The target is a DUF5133 domain-containing protein from Streptomyces, and the sequence used here may be just one domain of it. The site is a mostly helical surface that mixes hydrophobic and charged side chains. The binder is an antibody Fv, made of heavy chain (HC) and light chain (LC) variable domains.

Target sequence: MIVPDPKVARTLLTRYATLRIAQSEGERPETARELQDVTYTLCVLMGTSDVGEAVAAADALLAPAGAVTTAGPGLFLAV

Starting design: VH: QVQLVQSGAEVKKPGASVKVSCKASGYTFTEFNIHWVRQAPGQGLEWMGYIKTNSGDTNYHQNFKDRVTMTRDTSISTAYMELSRLRSDDTAVYYCARSVGFDAVPMGMDPWGQGTTVTVSS VL: DIVMSQSPSSLSASVGDRVTITCKSSQSIYDSEFEDNYLAWYQQKPGKSPKLLIYWADKLYSGVPDRFSGSGSGTDFTLTISSLQPEDFATYYCQQYYSGYTFGQGTKLEIK

Predicted complex (target, then binder):
């Protein structure tokens, strides 16, 4: 069974979010190319051809099982 | 250009309900969550909850859980917040705000709507 | 809820001053696995909605002038404005998103 590395998934997901925000504020060729590369890499990592599915899968991978809150990942460290 | 445009001011009596709308434009509505935050006159910011725009799943602050309902309509890129059994201390400006990140990589909220003033008076 | 306490509650300063605002959380908001602090800073002018300045304690948000900076870790955080401009007179809020979402009470920055 092969599970994506959570640190890699988080890094890619963070980069994807920041690039999507930057793109909405103004189209730049370097941003568009980087977003395309991150999108591809995220899709390959999560085993899907659709970036929406890749984002959802990465979010699910990073969410701790049996969580007592949906607020963020930090709460689950001290239980 | 990314923006959130909210419905207009409301005046309500105690015991009534109010439903505030928040229309998103300039980005993919189902990609990022919508939070609701209120601000009583002269006071700070109070988080009420959020809705996941892709699934409709909600997360409410305990203080509002019994009285708030958050919904969205993806066909018109609009989120809604309904607060019931209003009382005078619900008088506030109500904001919607887009998440910047995702559930697993939260990064704050931007942009915010212009705010909707709700006044509850007898 | 994690309580966020800001200090000072208000301050007066002049254009060109260096300004610092502190924010303390009632418990650590540091994620040791990913090495991030889940703290944001917002600016709010009277009659306007808040604007995001800083996320993850020290990351400058897109479009925010680089005179704004954030620092701190764990429970103690600082927003710094290196050279105050006329447009910076506002109320500033910190916010944690480690466990739920809670805001500090705000710090009002006024013209001296």

All structures and outcomes here come from computation, not from experiment. Numbering runs sequentially along each chain, with no antibody scheme, and residues without HC or LC belong to the target. Each candidate makes one or more swaps in the template, the best design so far.

## Candidate 1: HC 101, HC 106 and LC 97

Carrying alanine in place of HC Gly101, lysine in place of HC Pro106 and phenylalanine in place of LC Tyr97, the binder is predicted to interact with the target more weakly than the template does.

In CDR-H3, the glycine only grazes Ala17, and alanine finds no lasting partner. Neither HC 106 in the same loop nor LC 97 in CDR-L3 engages the target before or after. Elsewhere, HC Val105 gains contact with Thr14, while LC Ser62 loses its hydrogen bond to Glu25. Replacing a glycine and a proline may disturb the loop's shape, but no single swap can be blamed. The starting design remains the template.

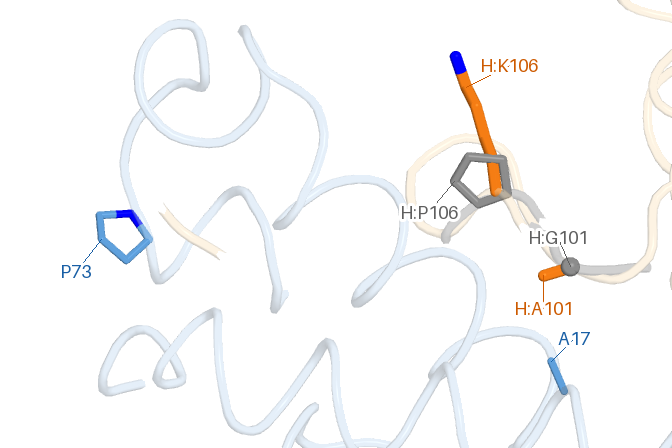
Alanine in place of HC Gly101 and lysine in place of HC Pro106, with old side chains in gray, new ones in orange, and target Ala17 and Pro73 in blue. Only one of the repeated predictions is pictured each time, with dashes for its possible hydrogen bonds; the discussion ignores those that don't recur across predictions.

## Candidate 2: LC 32, 38 and 98

As far as predicted binding goes, threonine in place of LC Ser32, histidine in place of LC Tyr38 and methionine in place of LC Tyr98 are together neutral.

Of these, only LC Tyr38 in CDR-L1 has a steady contact, a hydrogen bond to Arg10 that the shorter histidine does not keep. The binder shifts, losing the salt bridge from LC Asp36 to Arg10 and the contacts of LC Phe34 with Lys7 and HC Met107 with Thr18. The contacts do not explain why these losses cost so little. The template stays.

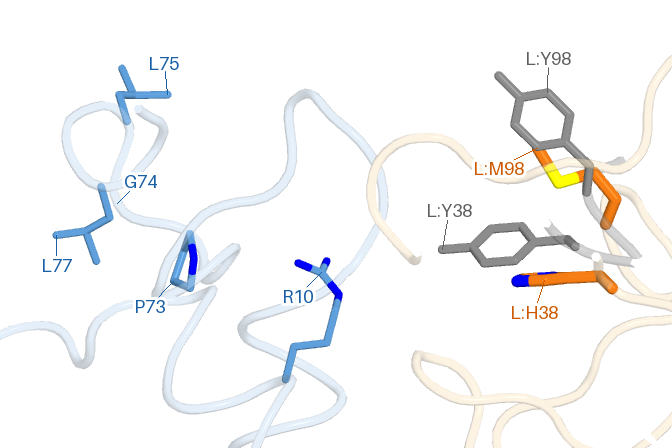
Histidine in place of LC Tyr38 and methionine in place of LC Tyr98, with target Arg10, Pro73, Gly74, Leu75 and Leu77.

## Candidate 3: LC 61

Putting glycine in place of LC Tyr61 spares predicted affinity for the target.

This CDR-L2 tyrosine rests against Ile21, and glycine, having no side chain, gives up the contact. The ring therefore seems to contribute little, even though it touches the target. With nothing gained, the swap is not kept.

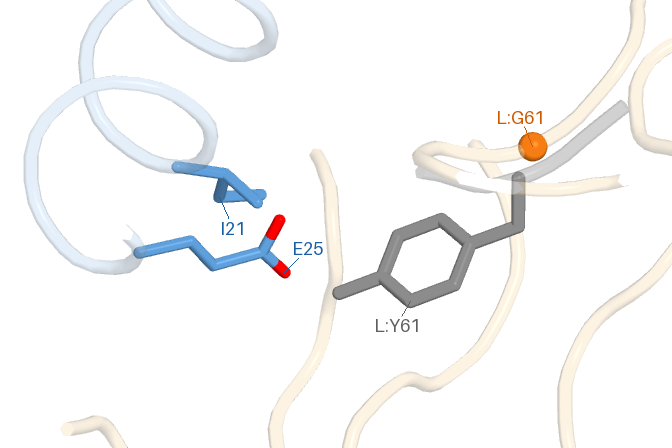
Glycine in place of LC Tyr61, with target Ile21 and Glu25.

## Candidate 4: HC 100, 103 and 104

With proline in place of HC Val100, proline in place of HC Asp103 and glycine in place of HC Ala104, the binder forms a weaker modelled interaction than the template.

All three sit in CDR-H3. HC Pro100 meets Ile21 more fully than valine does, and HC Pro103 removes a negative charge next to Asp59. HC Gly104 keeps its backbone hydrogen bond to Asp59 but loses alanine's packing against Asp59 and Leu62. The binder also moves, so altered loop geometry and lost packing may outweigh any relief from repulsion. The swaps are dropped.

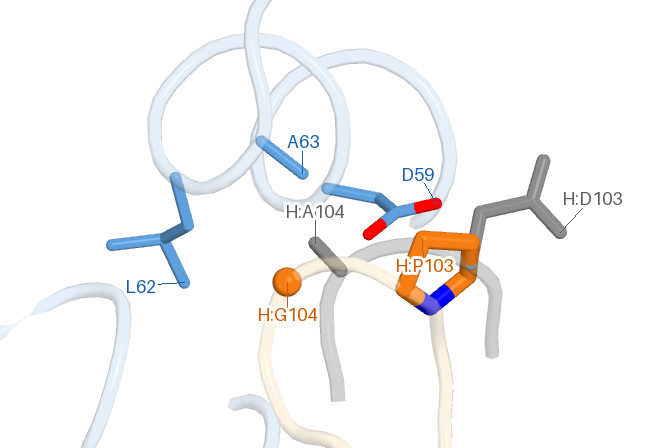
Glycine in place of HC Ala104 and proline in place of HC Asp103, with target Asp59, Leu62 and Ala63.

## Candidate 5: HC 98

For binding the target, proline in place of HC Arg98 is predicted to be detrimental.

The arginine, at the base of CDR-H3, only brushes Ile21. With proline that contact goes, the binder settles differently, and LC Ser62 loses its hydrogen bond to Glu25. Proline restricts the backbone and lacks an amide hydrogen, so the cost may lie in how the loop is supported. The template is unchanged.

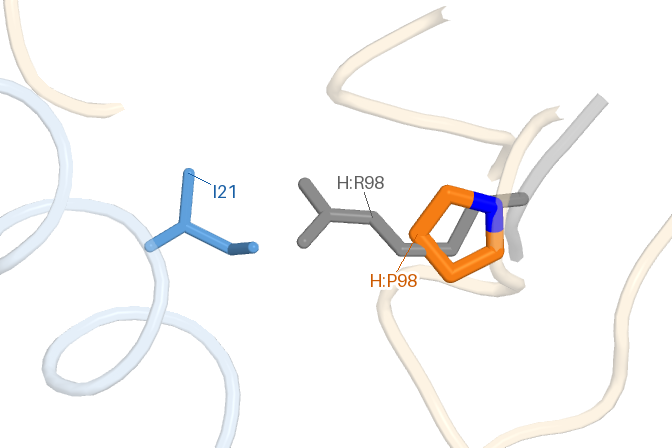
Proline in place of HC Arg98, with target Ile21.

## Candidate 6: HC 104

Introducing asparagine in place of HC Ala104 boosts predicted affinity.

Like alanine, asparagine hydrogen-bonds to Asp59 through its backbone and lies against Leu62. Its side-chain amide adds a hydrogen bond to the backbone of Asp59, and its packing moves from Asp59 to Ala63. HC Phe102 now touches Asp59, while HC Met107 leaves Thr18. A small, neutral polar group that can pair with the target's backbone plausibly explains the gain. This candidate becomes the template.

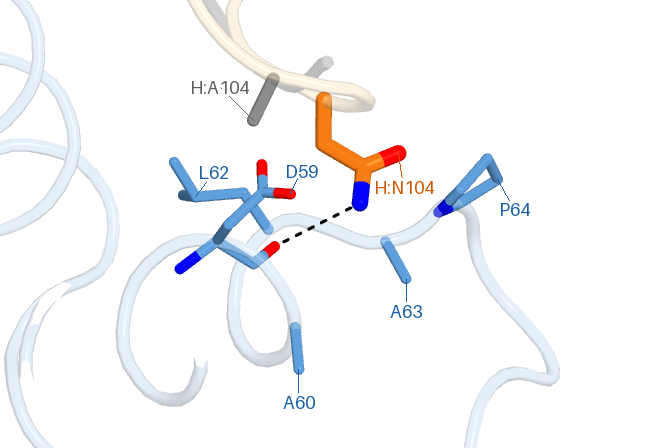
Asparagine in place of HC Ala104, with target Asp59, Ala60, Leu62, Ala63 and Pro64.

## Candidate 7: HC 104, LC 56 and LC 62

Carrying lysine in place of HC Asn104, threonine in place of LC Trp56 and arginine in place of LC Ser62, the binder is expected to hold the target more weakly than the template does.

Lysine bonds to the backbone of Leu62 instead of that of Asp59, and reaches Pro64. In CDR-L2, threonine loses the broad tryptophan ring's contact with Arg10 and Thr14, and arginine trades a hydrogen bond to Glu25 for contact with Ala22. CDR-H1 gains contacts at Arg20 and Ile21, while CDR-H3 loses some at Asp59 and Ala17. Losing the tryptophan is one possible cause, though it is not tested alone. None of the swaps is kept.

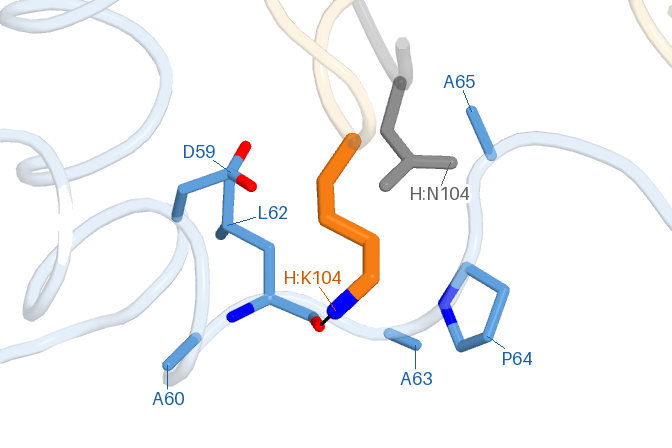
Lysine in place of HC Asn104, with target Asp59, Leu62, Ala63 and Pro64.

## Candidate 8: HC 102

In terms of computed binding, tyrosine in place of HC Phe102 is neutral.

This CDR-H3 ring stays on the hydrophobic patch of Leu13, Ala17 and Val55, but loses touch with Tyr16 and Asp59. Among other adjustments, HC Thr28 gains a hydrogen bond to Arg20 and HC Glu31 loses its bond to Tyr16. The patch appears to accept either aromatic ring, and the template keeps phenylalanine.

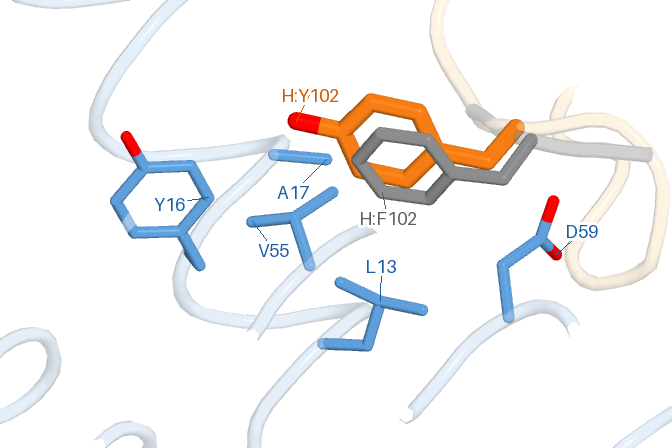
Tyrosine in place of HC Phe102, with target Leu13, Tyr16, Ala17, Val55 and Asp59.

## Candidate 9: HC 52, LC 34 and LC 97

Combining arginine in place of HC Lys52, tryptophan in place of LC Phe34 and phenylalanine in place of LC Tyr97 raises predicted affinity.

In CDR-L1, tryptophan lies against the same residues as the template's phenylalanine: Pro6, Lys7, Arg10 and Leu62. Neither HC 52 in CDR-H2 nor LC 97 has a steady target contact before or after, and HC Asn104 gains packing against Asp59. The larger ring may cover its patch more fully, but the credit belongs to the set. All three swaps enter the template.

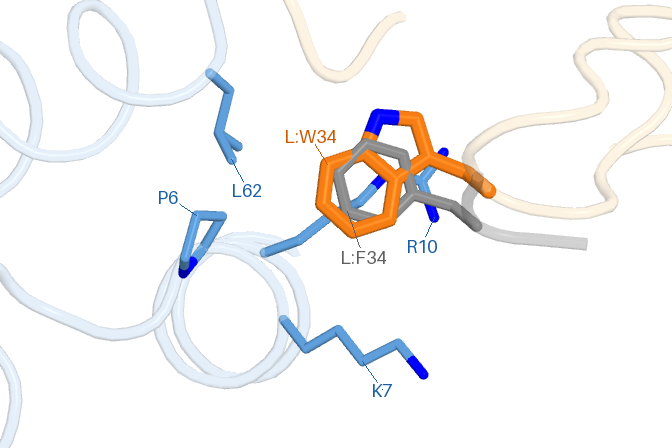
Tryptophan in place of LC Phe34, with target Pro6, Lys7, Arg10 and Leu62.

## Candidate 10: HC 31, HC 105 and LC 36

With aspartate in place of HC Glu31, threonine in place of HC Val105 and asparagine in place of LC Asp36, the predicted interaction is far weaker than the template's.

In CDR-H1, the shorter aspartate loses glutamate's salt bridge to Arg20 and hydrogen bond to Tyr16. In CDR-L1, asparagine reduces the salt bridge with Arg10 to a hydrogen bond. In CDR-H3, threonine gains hydrogen bonding to Asp59 but gives up valine's contact with Leu13. Weakening charge pairing at both arginines while losing hydrophobic contact probably accounts for the drop. The template stands.

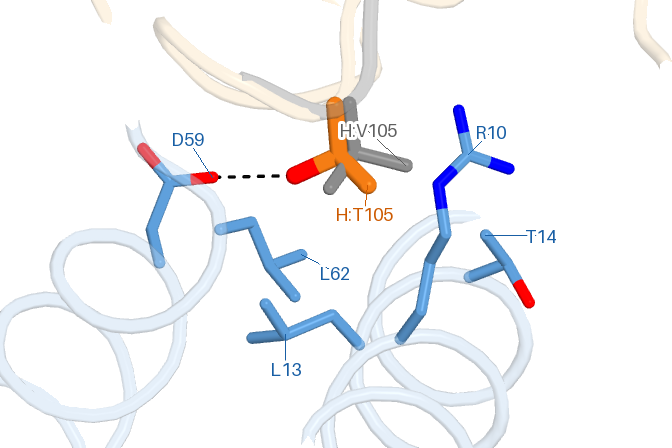
Threonine in place of HC Val105, with target Arg10, Leu13, Thr14, Asp59 and Leu62.

## Candidate 11: HC 32, HC 103 and LC 55

As far as modelled binding goes, tyrosine in place of HC Phe32, isoleucine in place of HC Asp103 and threonine in place of LC Tyr55 are together highly detrimental.

HC 32 in CDR-H1 and LC 55 in the framework lose glancing contacts with Arg20 and Thr18, respectively. Isoleucine removes the like charge beside Asp59 and keeps the backbone hydrogen bond to it. The binder repositions, parting HC Glu31 from Tyr16 and HC Met107 from Ala17. The direct losses look too small for such a fall, so the old residues may help hold the loops in place. The swaps are discarded.

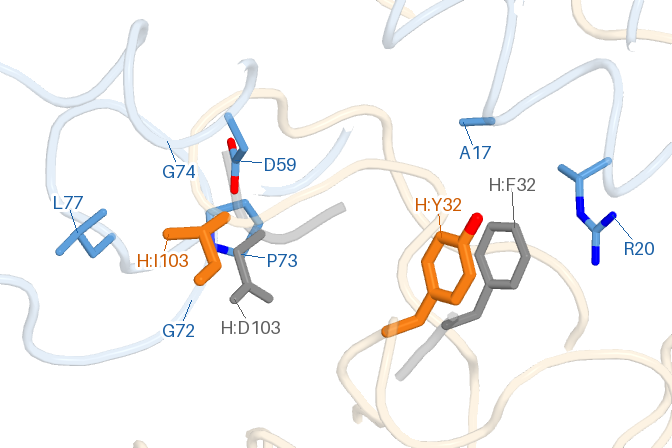
Isoleucine in place of HC Asp103 and tyrosine in place of HC Phe32, with target residues including Ala17, Arg20 and Asp59.

## Candidate 12: HC 27

Tryptophan in place of HC Tyr27 leaves predicted affinity about the same.

Either ring at this CDR-H1 position only skims Arg20, so the extra bulk apparently finds nothing new to grip. The template keeps tyrosine.

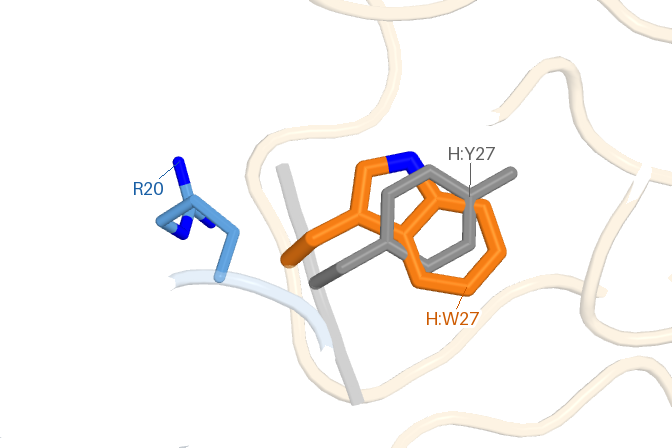
Tryptophan in place of HC Tyr27, with target Arg20.

## Candidate 13: HC 107

Carrying tyrosine in place of HC Met107, the binder forms a far weaker computed interaction than the template.

Tyrosine retains this CDR-H3 methionine's contacts with Thr14 and Ala17, and adds hydrogen bonds to Thr18 and the backbone of Thr14. HC Val100 also gains contact with Ile21. These contacts do not explain the result. Perhaps a rigid ring strains a space that flexible methionine fits, or burying the hydroxyl costs more than its bonds repay. Methionine stays.

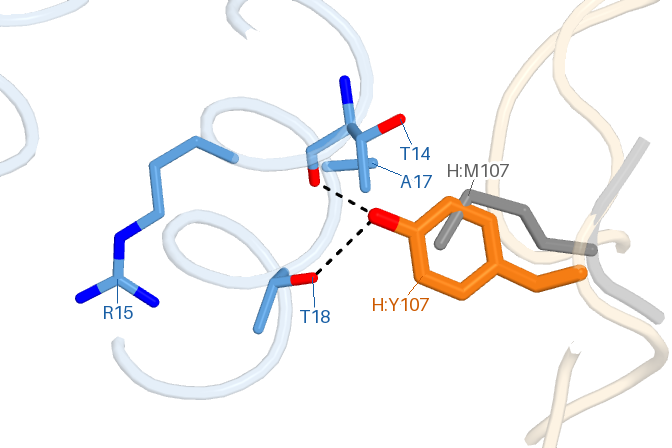
Tyrosine in place of HC Met107, with target Thr14, Arg15, Ala17 and Thr18.

## Candidate 14: HC 102, HC 106 and LC 34

For predicted binding, the combination of tyrosine in place of HC Phe102, leucine in place of HC Pro106 and phenylalanine in place of LC Trp34 is beneficial.

Tyrosine covers Leu13, Tyr16, Ala17 and Val55 but leaves Asp59, and LC Phe34 keeps tryptophan's partners. Leucine, like proline, has no steady target contact. The binder shifts, bringing HC Phe32 and HC Val100 against Ile21 and letting HC Thr28 hydrogen-bond to Arg20. In exchange, HC Glu31 loses its bond to Tyr16, HC Val105 leaves Arg10 and HC Met107 leaves Ala17.

Tyrosine alone is neutral on an earlier template, and phenylalanine restores the starting residue, so leucine may help by letting CDR-H3 resettle. It is not isolated, however, and candidate 1 also replaces this proline and fares worse. All three swaps are carried forward.

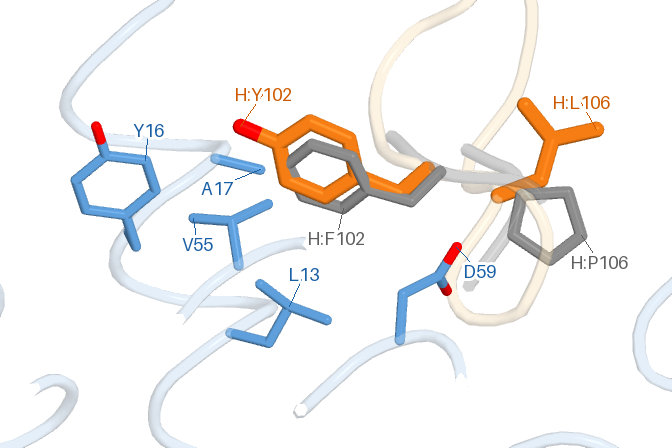
Tyrosine in place of HC Phe102 and leucine in place of HC Pro106, with target Leu13, Tyr16, Ala17, Val55 and Asp59.

## Candidate 15: HC 28, HC 107 and LC 34

Putting tyrosine in place of HC Thr28, isoleucine in place of HC Met107 and glutamine in place of LC Phe34 severely compromises predicted affinity.

In CDR-H1, tyrosine leans on Arg20 without threonine's hydrogen bond. Isoleucine still touches Thr14, while glutamine keeps Arg10 but loses Pro6, Lys7 and Leu62. New contacts from HC Arg98 to Ile21 and from HC Val105 to Thr14 and Leu62 do not make up the difference. Losing the aromatic cover at LC 34 is a likely contributor, though the other swaps may share the cost. The template is retained.

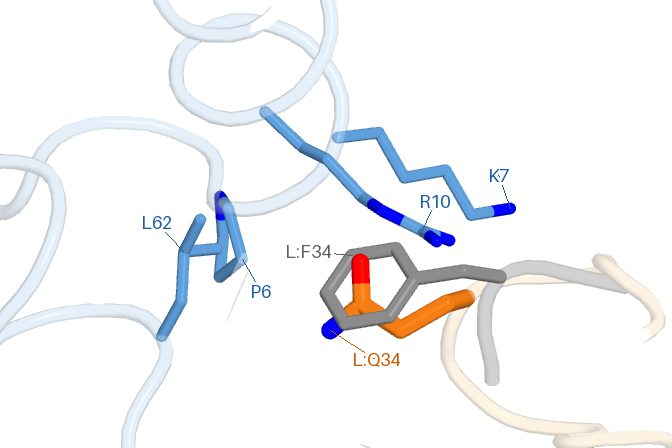
Glutamine in place of LC Phe34, with target Pro6, Lys7, Arg10 and Leu62.

## What this target wants from a binder

The best design is candidate 14, which is predicted to bind far better than the starting design. It differs from the start by HC Arg52, HC Tyr102, HC Asn104, HC Leu106 and LC Phe97.

Final design: VH: QVQLVQSGAEVKKPGASVKVSCKASGYTFTEFNIHWVRQAPGQGLEWMGYIRTNSGDTNYHQNFKDRVTMTRDTSISTAYMELSRLRSDDTAVYYCARSVGYDNVLMGMDPWGQGTTVTVSS VL: DIVMSQSPSSLSASVGDRVTITCKSSQSIYDSEFEDNYLAWYQQKPGKSPKLLIYWADKLYSGVPDRFSGSGSGTDFTLTISSLQPEDFATYYCQQFYSGYTFGQGTKLEIK

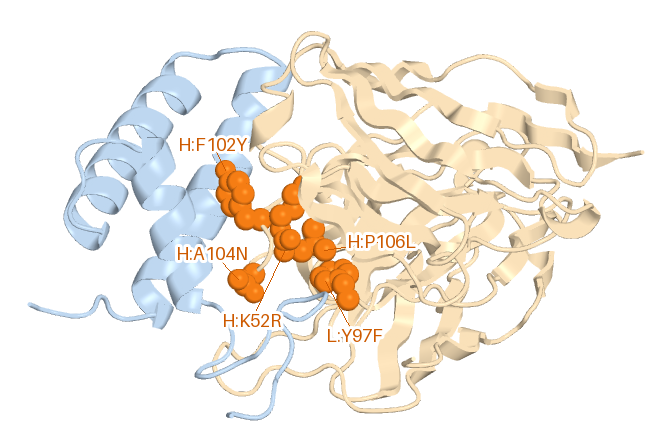
The whole final complex, with the target in pale blue, the binder in pale orange and side chains that differ from the start as orange spheres.

The predictions favor an interface centered on CDR-H3. It has phenylalanine or tyrosine at HC 102 over Leu13, Ala17 and Val55, a small hydrophobic residue at HC 105 beside Leu13, and flexible methionine at HC 107 against Thr14. Asparagine at HC 104, bonding to the backbone of Asp59, is the only swap predicted to help when made alone.

Around that center, they favor aromatic rings at LC 34, over Pro6, Lys7, Arg10 and Leu62, and at LC 56, against Arg10 and Thr14. They also favor acidic partners for the target's arginines: HC Glu31 for Arg20 and LC Asp36 for Arg10. These preferences rest on grouped swaps and are less certain, especially as candidate 2 loses the Arg10 salt bridge at no net cost.

The predictions argue against tyrosine at HC 107 and proline at HC 98 and, more tentatively, against glycine at HC 104 or smaller polar residues at LC 34 and LC 56. Judging a swap by its contacts alone is also risky: extra hydrogen bonds at HC 107 accompany a large predicted loss, and both candidates that remove the apparent charge clash at HC Asp103 fare worse.